# Mutating an antibody Fv against elongation factor 1-beta

The target was elongation factor 1-beta from Methanothrix, a nucleotide exchange factor in translation; the sequence may cover just one domain.

Target: MGDAAVRMKVMPESTDVDLEKLAEDIRKAVPSFARMHAIEQKPIAFGLKALIVVTIMDDKGGRSPDEIEEAVRKLPGVESVEVEEVGLI

Starting Fv: VH: EVQLVESGGGLVQPGGSLRLSCAASGFTISSYTIHWVRQAPGKGLEWVARIELEYDYTRYADSVKGRFTISADTSKNTAYLQMNSLRAEDTAVYYCARDLSDGVNYIPFFGYWGQGTLVTVSS VL: DIQMTQSPSSLSASVGDRVTITCRASQDLNKFLGEYLAWYQQKPGKAPKLLIYWASKLQSGVPSRFSGSGSGTDFTLTISSLQPEDFATYYCQQDGFSHYTFGQGTKVEIK

Co-folded model of the target and the binder:
Amino acid sequence: MGDAAVRMKVMPESTDVDLEKLAEDIRKAVPSFARMHAIEQKPIAFGLKALIVVTIMDDKGGRSPDEIEEAVRKLPGVESVEVEEVGLI
Amino acid sequence: EVQLVESGGGLVQPGGSLRLSCAASGFTISSYTIHWVRQAPGKGLEWVARIELEYDYTRYADSVKGRFTISADTSKNTAYLQMNSLRAEDTAVYYCARDLSDGVNYIPFFGYWGQGTLVTVSS
Amino acid sequence: DIQMTQSPSSLSASVGDRVTITCRASQDLNKFLGEYLAWYQQKPGKAPKLLIYWASKLQSGVPSRFSGSGSGTDFTLTISSLQPEDFATYYCQQDGFSHYTFGQGTKVEIK
Repeated sequence: MGDAAVRMKVMPESTDVDLEKLAEDIRKAVPSFARMHAIEQKPIAFGLKALIVVTIMDDKGGRSPDEIEEAVRKLPGVESVEVEEVGLI
Repeated sequence: EVQLVESGGGLVQPGGSLRLSCAASGFTISSYTIHWVRQAPGKGLEWVARIELEYDYTRYADSVKGRFTISADTSKNTAYLQMNSLRAEDTAVYYCARDLSDGVNYIPFFGYWGQGTLVTVSS
Repeated sequence: DIQMTQSPSSLSASVGDRVTITCRASQDLNKFLGEYLAWYQQKPGKAPKLLIYWASKLQSGVPSRFSGSGSGTDFTLTISSLQPEDFATYYCQQDGFSHYTFGQGTKVEIK
């Protein structure tokens, strides 16, 4: 079956957020219809880093990238989640 | 020091089977993606298979799909390639490889390679 | 699948020459986390060695005479001043998440 990749930018609430802990929390929060492909820290400014998260899901399974985004948005320490790219792979 | 050591190559008849091993040291394979890449004599590189051990997720090149199975035994820190229904065109040096990713950086490119094991499929 | 076409298939050069090798992908490789393109060097009887990743980033321990450039579908490996140890075969490679494709290789020989 075809797969889709979903890239999200996750902004932490502050520079005090433990990004390794947040990455672990994100891995656990990704719904079972998707799997983690990559989490990467990206410097933004003044010591603040975002997490760039790429997940892979079945493009024909009737599920939405929004469900992944919402699961991550609810985590402690998350300021915002932005879906930046969705594509068939 | 990250090291990968392949073993299990040899001479086998068409239609036969062979299992290759990739013994890893210097890292725990359960947190990484392990690949097999082959090279026929005098030819270029061909990716064969990968396993993402965290998710038990596998992918295969079309040329080997249905005949080869990649697997791992985390207690032995070893990956395997089970090769069935072997054909003459499967003759190659088989490398196992790991990407450069660490807990901080995602770098999905093959920075660590074994030295290879030769598989010869002929009558 | 993404096809990777290298050019030339072989070349002869002298020590000190500037060498360029090109790689063309059948699809845009700039996705998600960057340019999913790497370059490898392989000497006879040895495993490949990663030179360049993310199209232009130099791997640790690789001499600075090696550089990578390009984006999208067109990529170049450059050796600014060829050294005796650089006579080898060079491969580009794309990472397509589920499938990986190498170019056919470019053999660099001593003139």

The site spanned a strand running from R35 to Q41, neighbouring strand residues such as A5, R7 and V54, a helix carrying L19, E20 and R27, and the terminal I89. Antibody residues are marked heavy or light, and all others belong to the target. Numbering is sequential along each chain, not Kabat.

All structures and binding outcomes came from computation, and none was measured. Each candidate was built on, and compared with, the template, the best design up to that point.

## The light-chain loops and CDR-H2

Light L33R/F97W was predicted to impair binding. In the template, light L33 rested on V54, and light F97 on H37 and I89. The candidate could not be placed reliably, so a charge or a larger ring suiting this greasy patch poorly was only a guess.

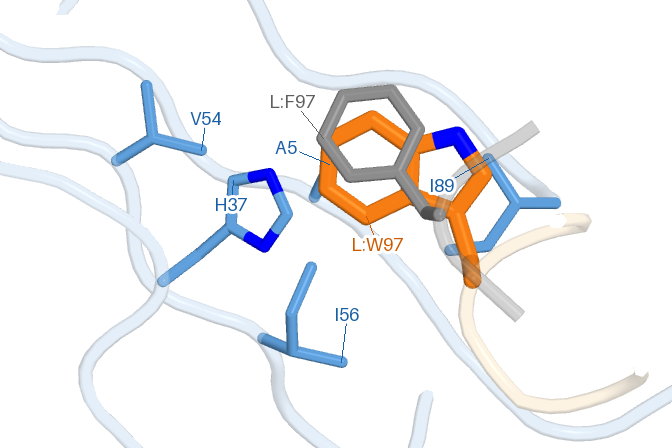
Light F97W near target H37, I56 and I89, with the old side chain gray, the new one orange and target residues blue. Here and below, any dashes link polar atoms that lie close in one sampled model; the discussion ignores those that don't recur across predictions.

Heavy R50Y/heavy Y55E/light F97L left computed binding about level. Heavy Y50 replaced a like-charge encounter with R35 by a hydrogen bond. Heavy E55 still touched R35 but gave up the tyrosine's packing and backbone hydrogen bond at M36. Light L97 kept H37 while light S98 took over I89. Gains and losses may have cancelled.

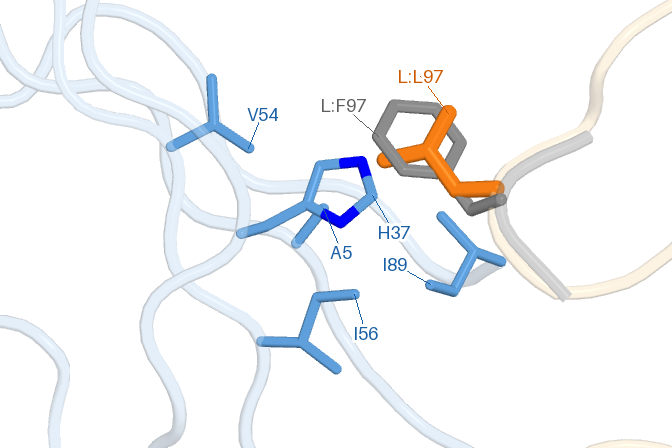
Light F97L beside target H37, V54 and I89.

Heavy R59K/light F97Y ranked lower. Heavy R59 had formed a salt bridge with D3, and light F97 had lain against H37 and I89. Both mutations were conservative, yet no dependable pose emerged to explain the decline.

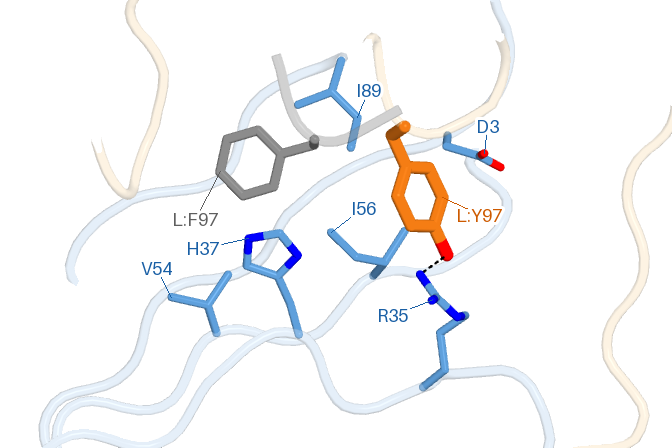
Light F97Y with target R35, H37 and I89.

Predicted affinity decreased with heavy E52T/light F32L. The mutations removed the acid paired with R35 and a ring that lay across A5, R7, V54, E85 and I89. Either loss could have mattered, but the new pose was too uncertain to tell.

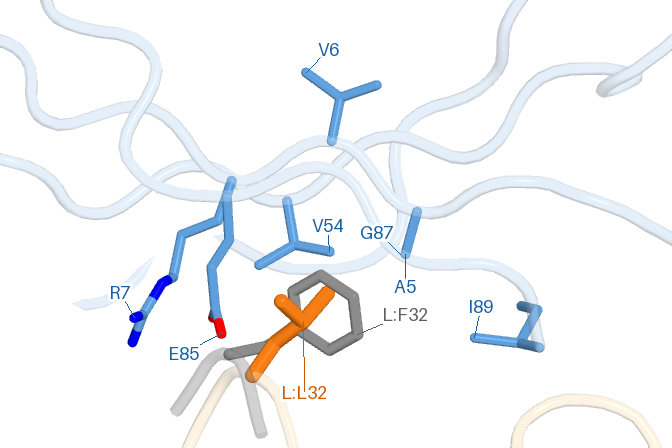
Light F32L among target A5, R7, V54, E85 and I89.

For heavy E52F/light F32Y/light F97Y, computed binding went down. The salt bridge to R35 was again sacrificed, and both light-chain rings acquired hydroxyls, which can be costly to bury. This candidate also lacked a trustworthy pose, and the template remained the starting Fv.

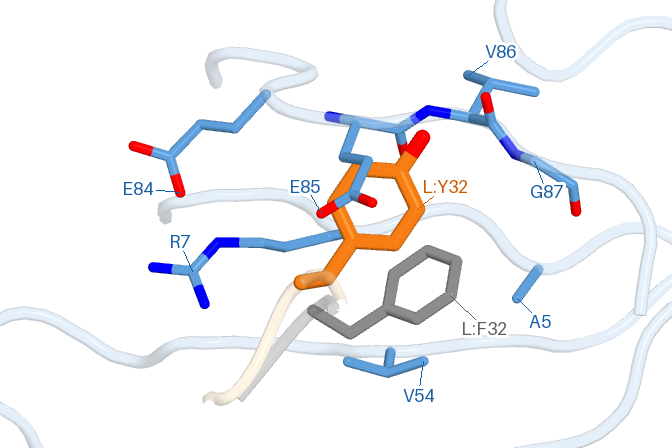
Light F32Y near target A5, R7 and E85, with the variant laid onto the earlier design's pose.

## CDR-H3 and the strand around I39

Heavy Y57N/Y106I was predicted to improve binding greatly and became the template. Heavy Y106 had packed against H37 and A38, hydrogen bonding to the histidine. The isoleucine instead settled against R27, A38 and I39, and its backbone hydrogen bonded to that of I39. Heavy N57 stayed on R35 without the tyrosine's bond to D3, while heavy Y55 reached R27 and V30. Closer pairing of CDR-H3 with the strand plausibly helped, although neither mutation was tested alone.

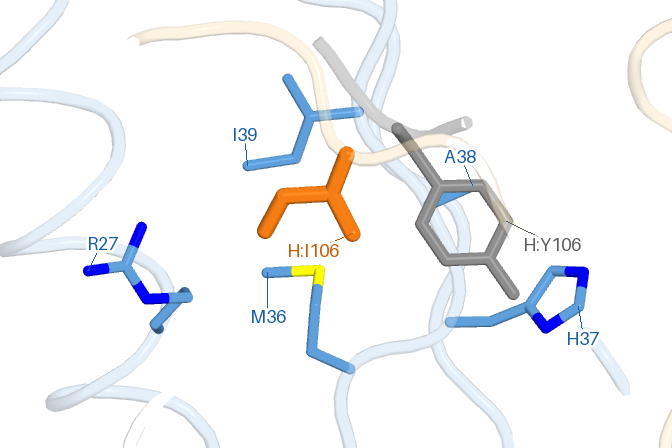
Heavy Y106I with target R27, A38 and I39, the old binder laid onto the new pose.

Heavy E52G/heavy I106F/light L33Q lowered predicted affinity. Heavy F106 preserved the backbone bond and also touched M36 and H37, and light Q33 bonded to the I52 backbone. Glycine, however, abandoned the R35 salt bridge, and heavy Y55 and heavy N57 let go of M36 and R35, respectively. A loosened CDR-H2 seemed to outweigh the additions.

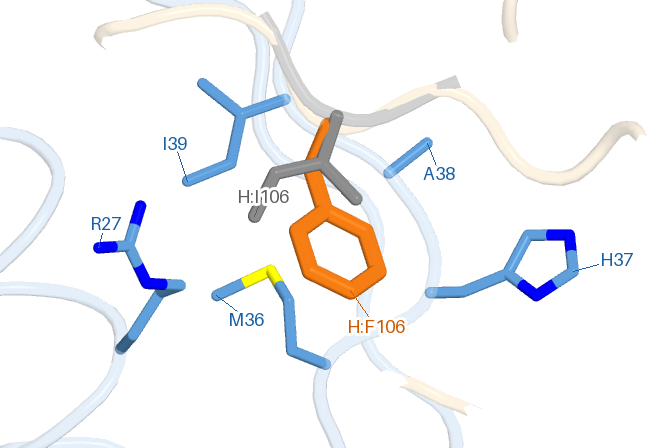
Heavy I106F against target R27, M36, H37 and I39.

Heavy E54D/heavy N105T/light F97Q ranked far lower. Heavy D54 turned a marginal contact with R27 into a salt bridge, and heavy T105 touched E40 while still bonding to Q41. Light Q97 retained the ring's neighbours and added hydrogen bonds to R35 and H37. The contacts did not readily explain the fall, though a polar amide beside I56 and I89 may have been costly, and heavy I106 and light F32 lost R27 and V54, respectively.

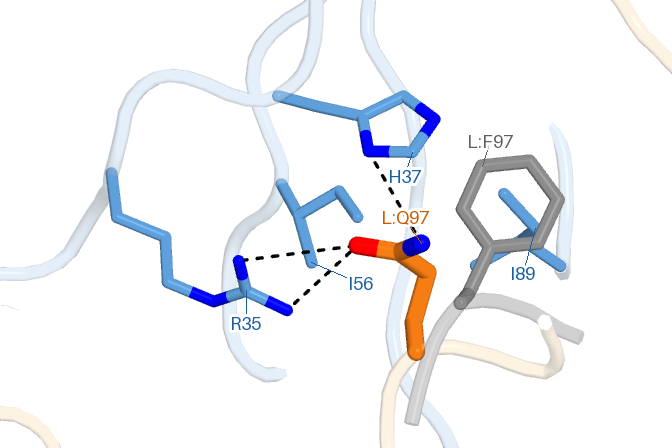
Light F97Q with target R35, H37, I56 and I89.

Computed binding went up with heavy N105S/light K31E/light E35K, and all three mutations were carried forward. Heavy S105 hydrogen bonded to Q41, whose backbone the asparagine had engaged. Light position 31 had no stable contact before or after, but light K35 formed a new salt bridge with E40. Around it, light Y36 met A38, light W54 met E40, and light D95 bonded to H37. Swapping an acid for a base near E40 was an appealing explanation, though not an isolated one.

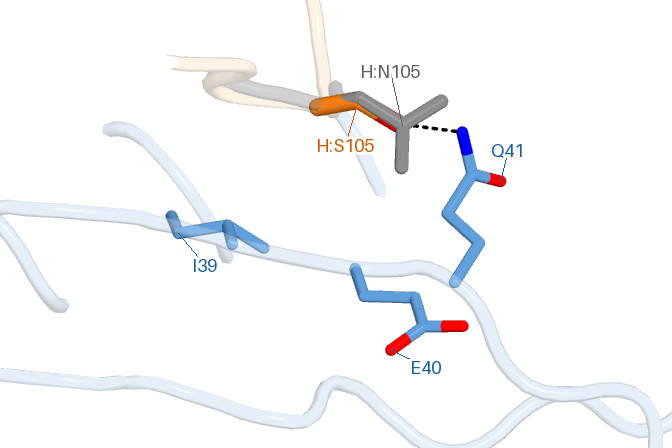
Heavy N105S beside target I39, E40 and Q41.

The new template outranked heavy Y55F/I106S. Without its hydroxyl, heavy F55 left R35 and M36 and only grazed R27. Heavy S106 kept the I39 backbone bond and hydrogen bonded to R27, but no longer reached M36. The new polar contact apparently could not repay what both positions had lost.

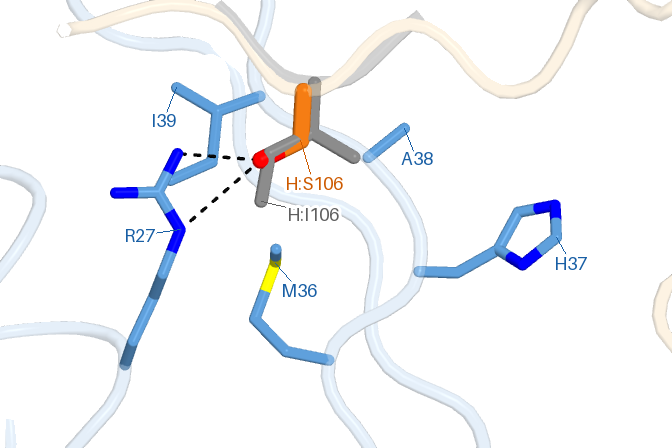
Heavy I106S near target R27, M36 and I39.

## The helix and the polar contacts at H37 and E40

Predicted affinity decreased sharply for heavy E54N/light D95T. Heavy E54 had been salt-bridged to R27, and light D95 hydrogen bonded to H37. With both acids gone, the model found no convincing placement, leaving their separate roles unresolved.

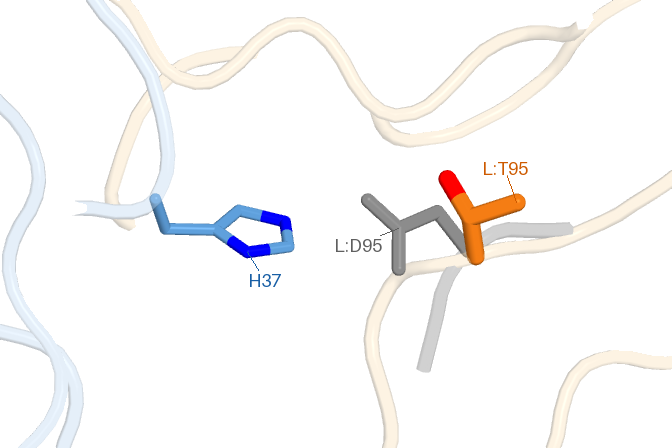
Light D95T near target H37, with the variant laid onto the earlier design's pose.

Heavy E54Q/V104I ranked about even with the template, which was retained. Heavy I104 covered L19, E20 and Q41 just as valine had, while heavy Q54 merely brushed R27. That salt bridge therefore looked dispensable, which cast suspicion on light D95T in the preceding candidate.

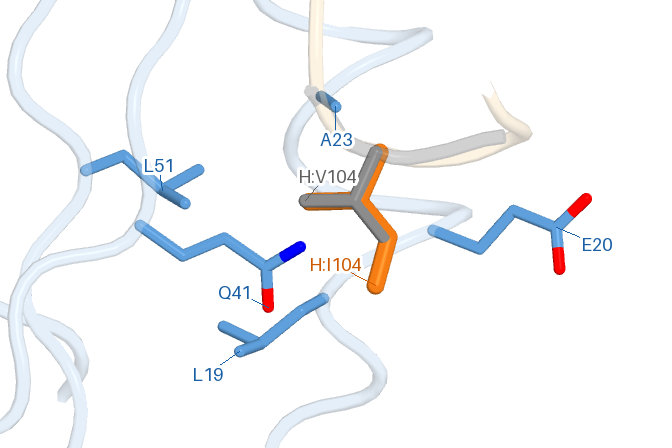
Heavy V104I against target L19, E20 and Q41.

Heavy D102H/light W54H was predicted to weaken binding. Heavy position 102 lost only a faint contact with Q41. Light H54 packed against E40, as tryptophan had, and added a hydrogen bond. But light K57 replaced light K35 as the salt-bridge partner of E40, and heavy S105 released Q41, suggesting a less favorable arrangement overall.

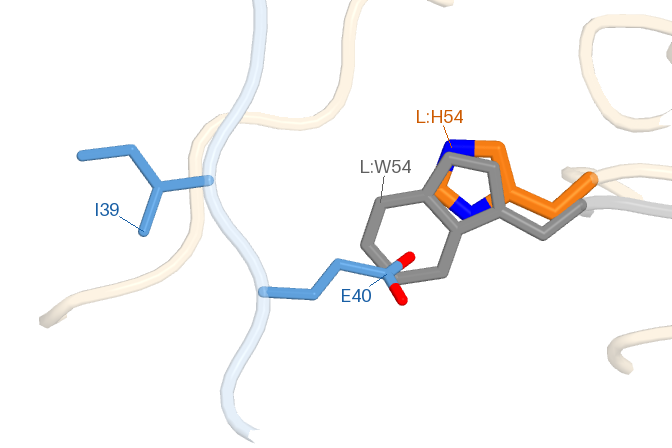
Light W54H beside target I39 and E40.

With heavy P108Q/light D95N, computed binding went down steeply. Proline had packed against H37 and A38, whereas glutamine offered only a bond to the H37 backbone. Light N95 lost the aspartate's hydrogen bond to H37, and heavy Y55 came away from R35 and M36. Disturbing both partners of the histidine may have unsettled this stretch of strand.

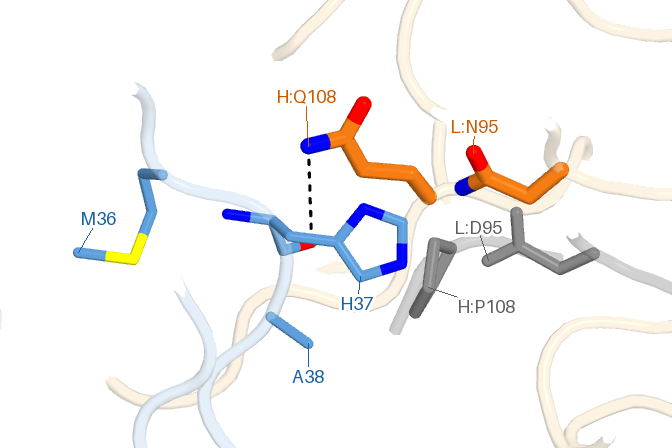
Heavy P108Q and light D95N around target M36, H37 and A38.

Heavy R59Q/light F97S ranked much lower. Heavy Q59 removed a positive charge near R35 but scarcely touched it. Light S97 kept I89 and made a backbone bond to R35, yet uncovered H37 and I56, while heavy Y55 lost its hold on R35 and the M36 backbone. Serine was probably too small and polar to replace the ring.

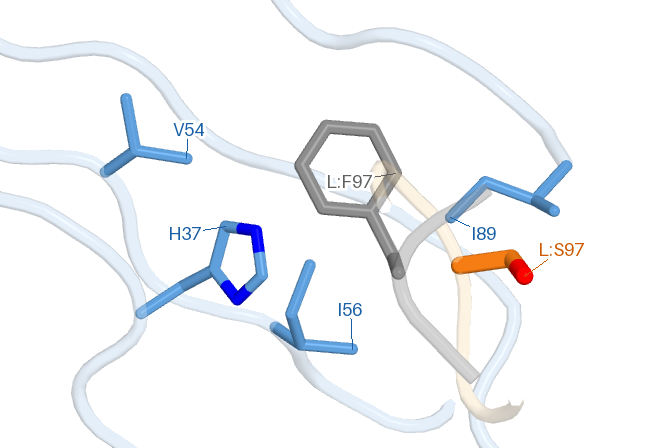
Light F97S with target H37, I56 and I89.

A large drop in predicted affinity followed heavy R50Y/V104D/P108A. Heavy Y50 removed a like charge near R35 but made little contact. Heavy D104 left L19, E20 and Q41, perhaps repelled by the glutamate, and heavy A108 lost H37 and A38. Heavy Y55 shifted from R35 and M36 to R27. Heavy R50Y had appeared earlier in a neutral candidate, making the CDR-H3 mutations likelier causes.

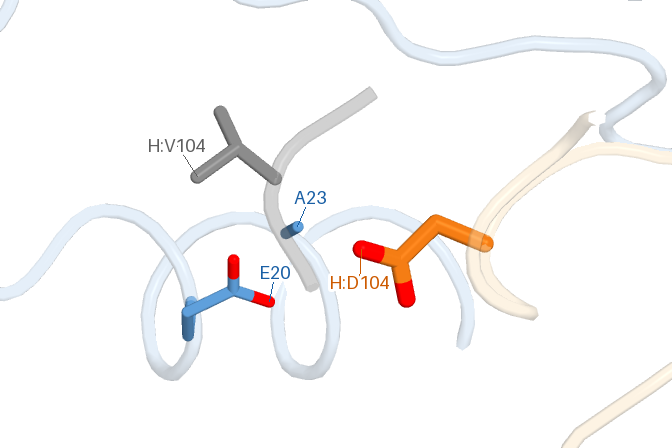
Heavy V104D near target E20 and A23, the old binder laid onto the new pose.

## The interface as a whole

The best design combined heavy Y57N/N105S/Y106I with light K31E/E35K. It ranked far above the start, with a confidently predicted interface.

Final Fv: VH: EVQLVESGGGLVQPGGSLRLSCAASGFTISSYTIHWVRQAPGKGLEWVARIELEYDNTRYADSVKGRFTISADTSKNTAYLQMNSLRAEDTAVYYCARDLSDGVSIIPFFGYWGQGTLVTVSS VL: DIQMTQSPSSLSASVGDRVTITCRASQDLNEFLGKYLAWYQQKPGKAPKLLIYWASKLQSGVPSRFSGSGSGTDFTLTISSLQPEDFATYYCQQDGFSHYTFGQGTKVEIK

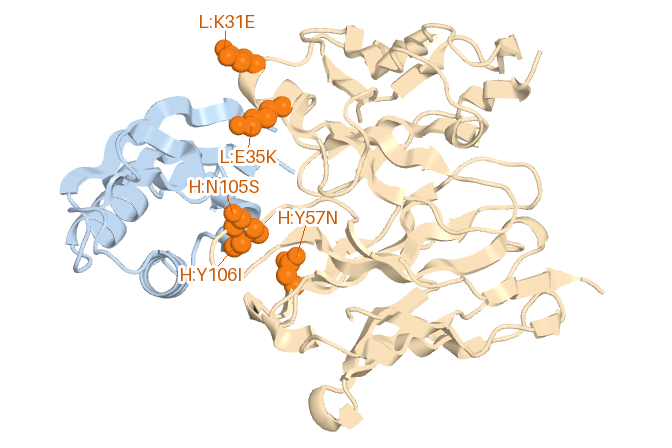
The final complex, with the target pale blue, the binder pale orange and side chains differing from the start as orange spheres.

The predictions favored a binder that followed the strand from R35 to Q41, though mutations always came in groups and single-position preferences remained inferences. In CDR-H3, that meant a valine or isoleucine at heavy 104 against L19, a serine at heavy 105 for Q41, an isoleucine at heavy 106 with its backbone paired to I39, and a proline at heavy 108 over H37 and A38. In CDR-H2, it meant an acid at heavy 52 for R35, a tyrosine at heavy 55 bonded to the M36 backbone, and an asparagine at heavy 57.

On the light chain, the predictions favored phenylalanines at 32 and 97 over the hydrophobic strand face, an aspartate at 95 for H37, and a lysine at 35 with a tryptophan at 54 for E40. They disfavored candidates that removed the acids facing R35 or H37, put an acid near E20, or traded hydrophobic packing for polar side chains, even when new hydrogen bonds formed.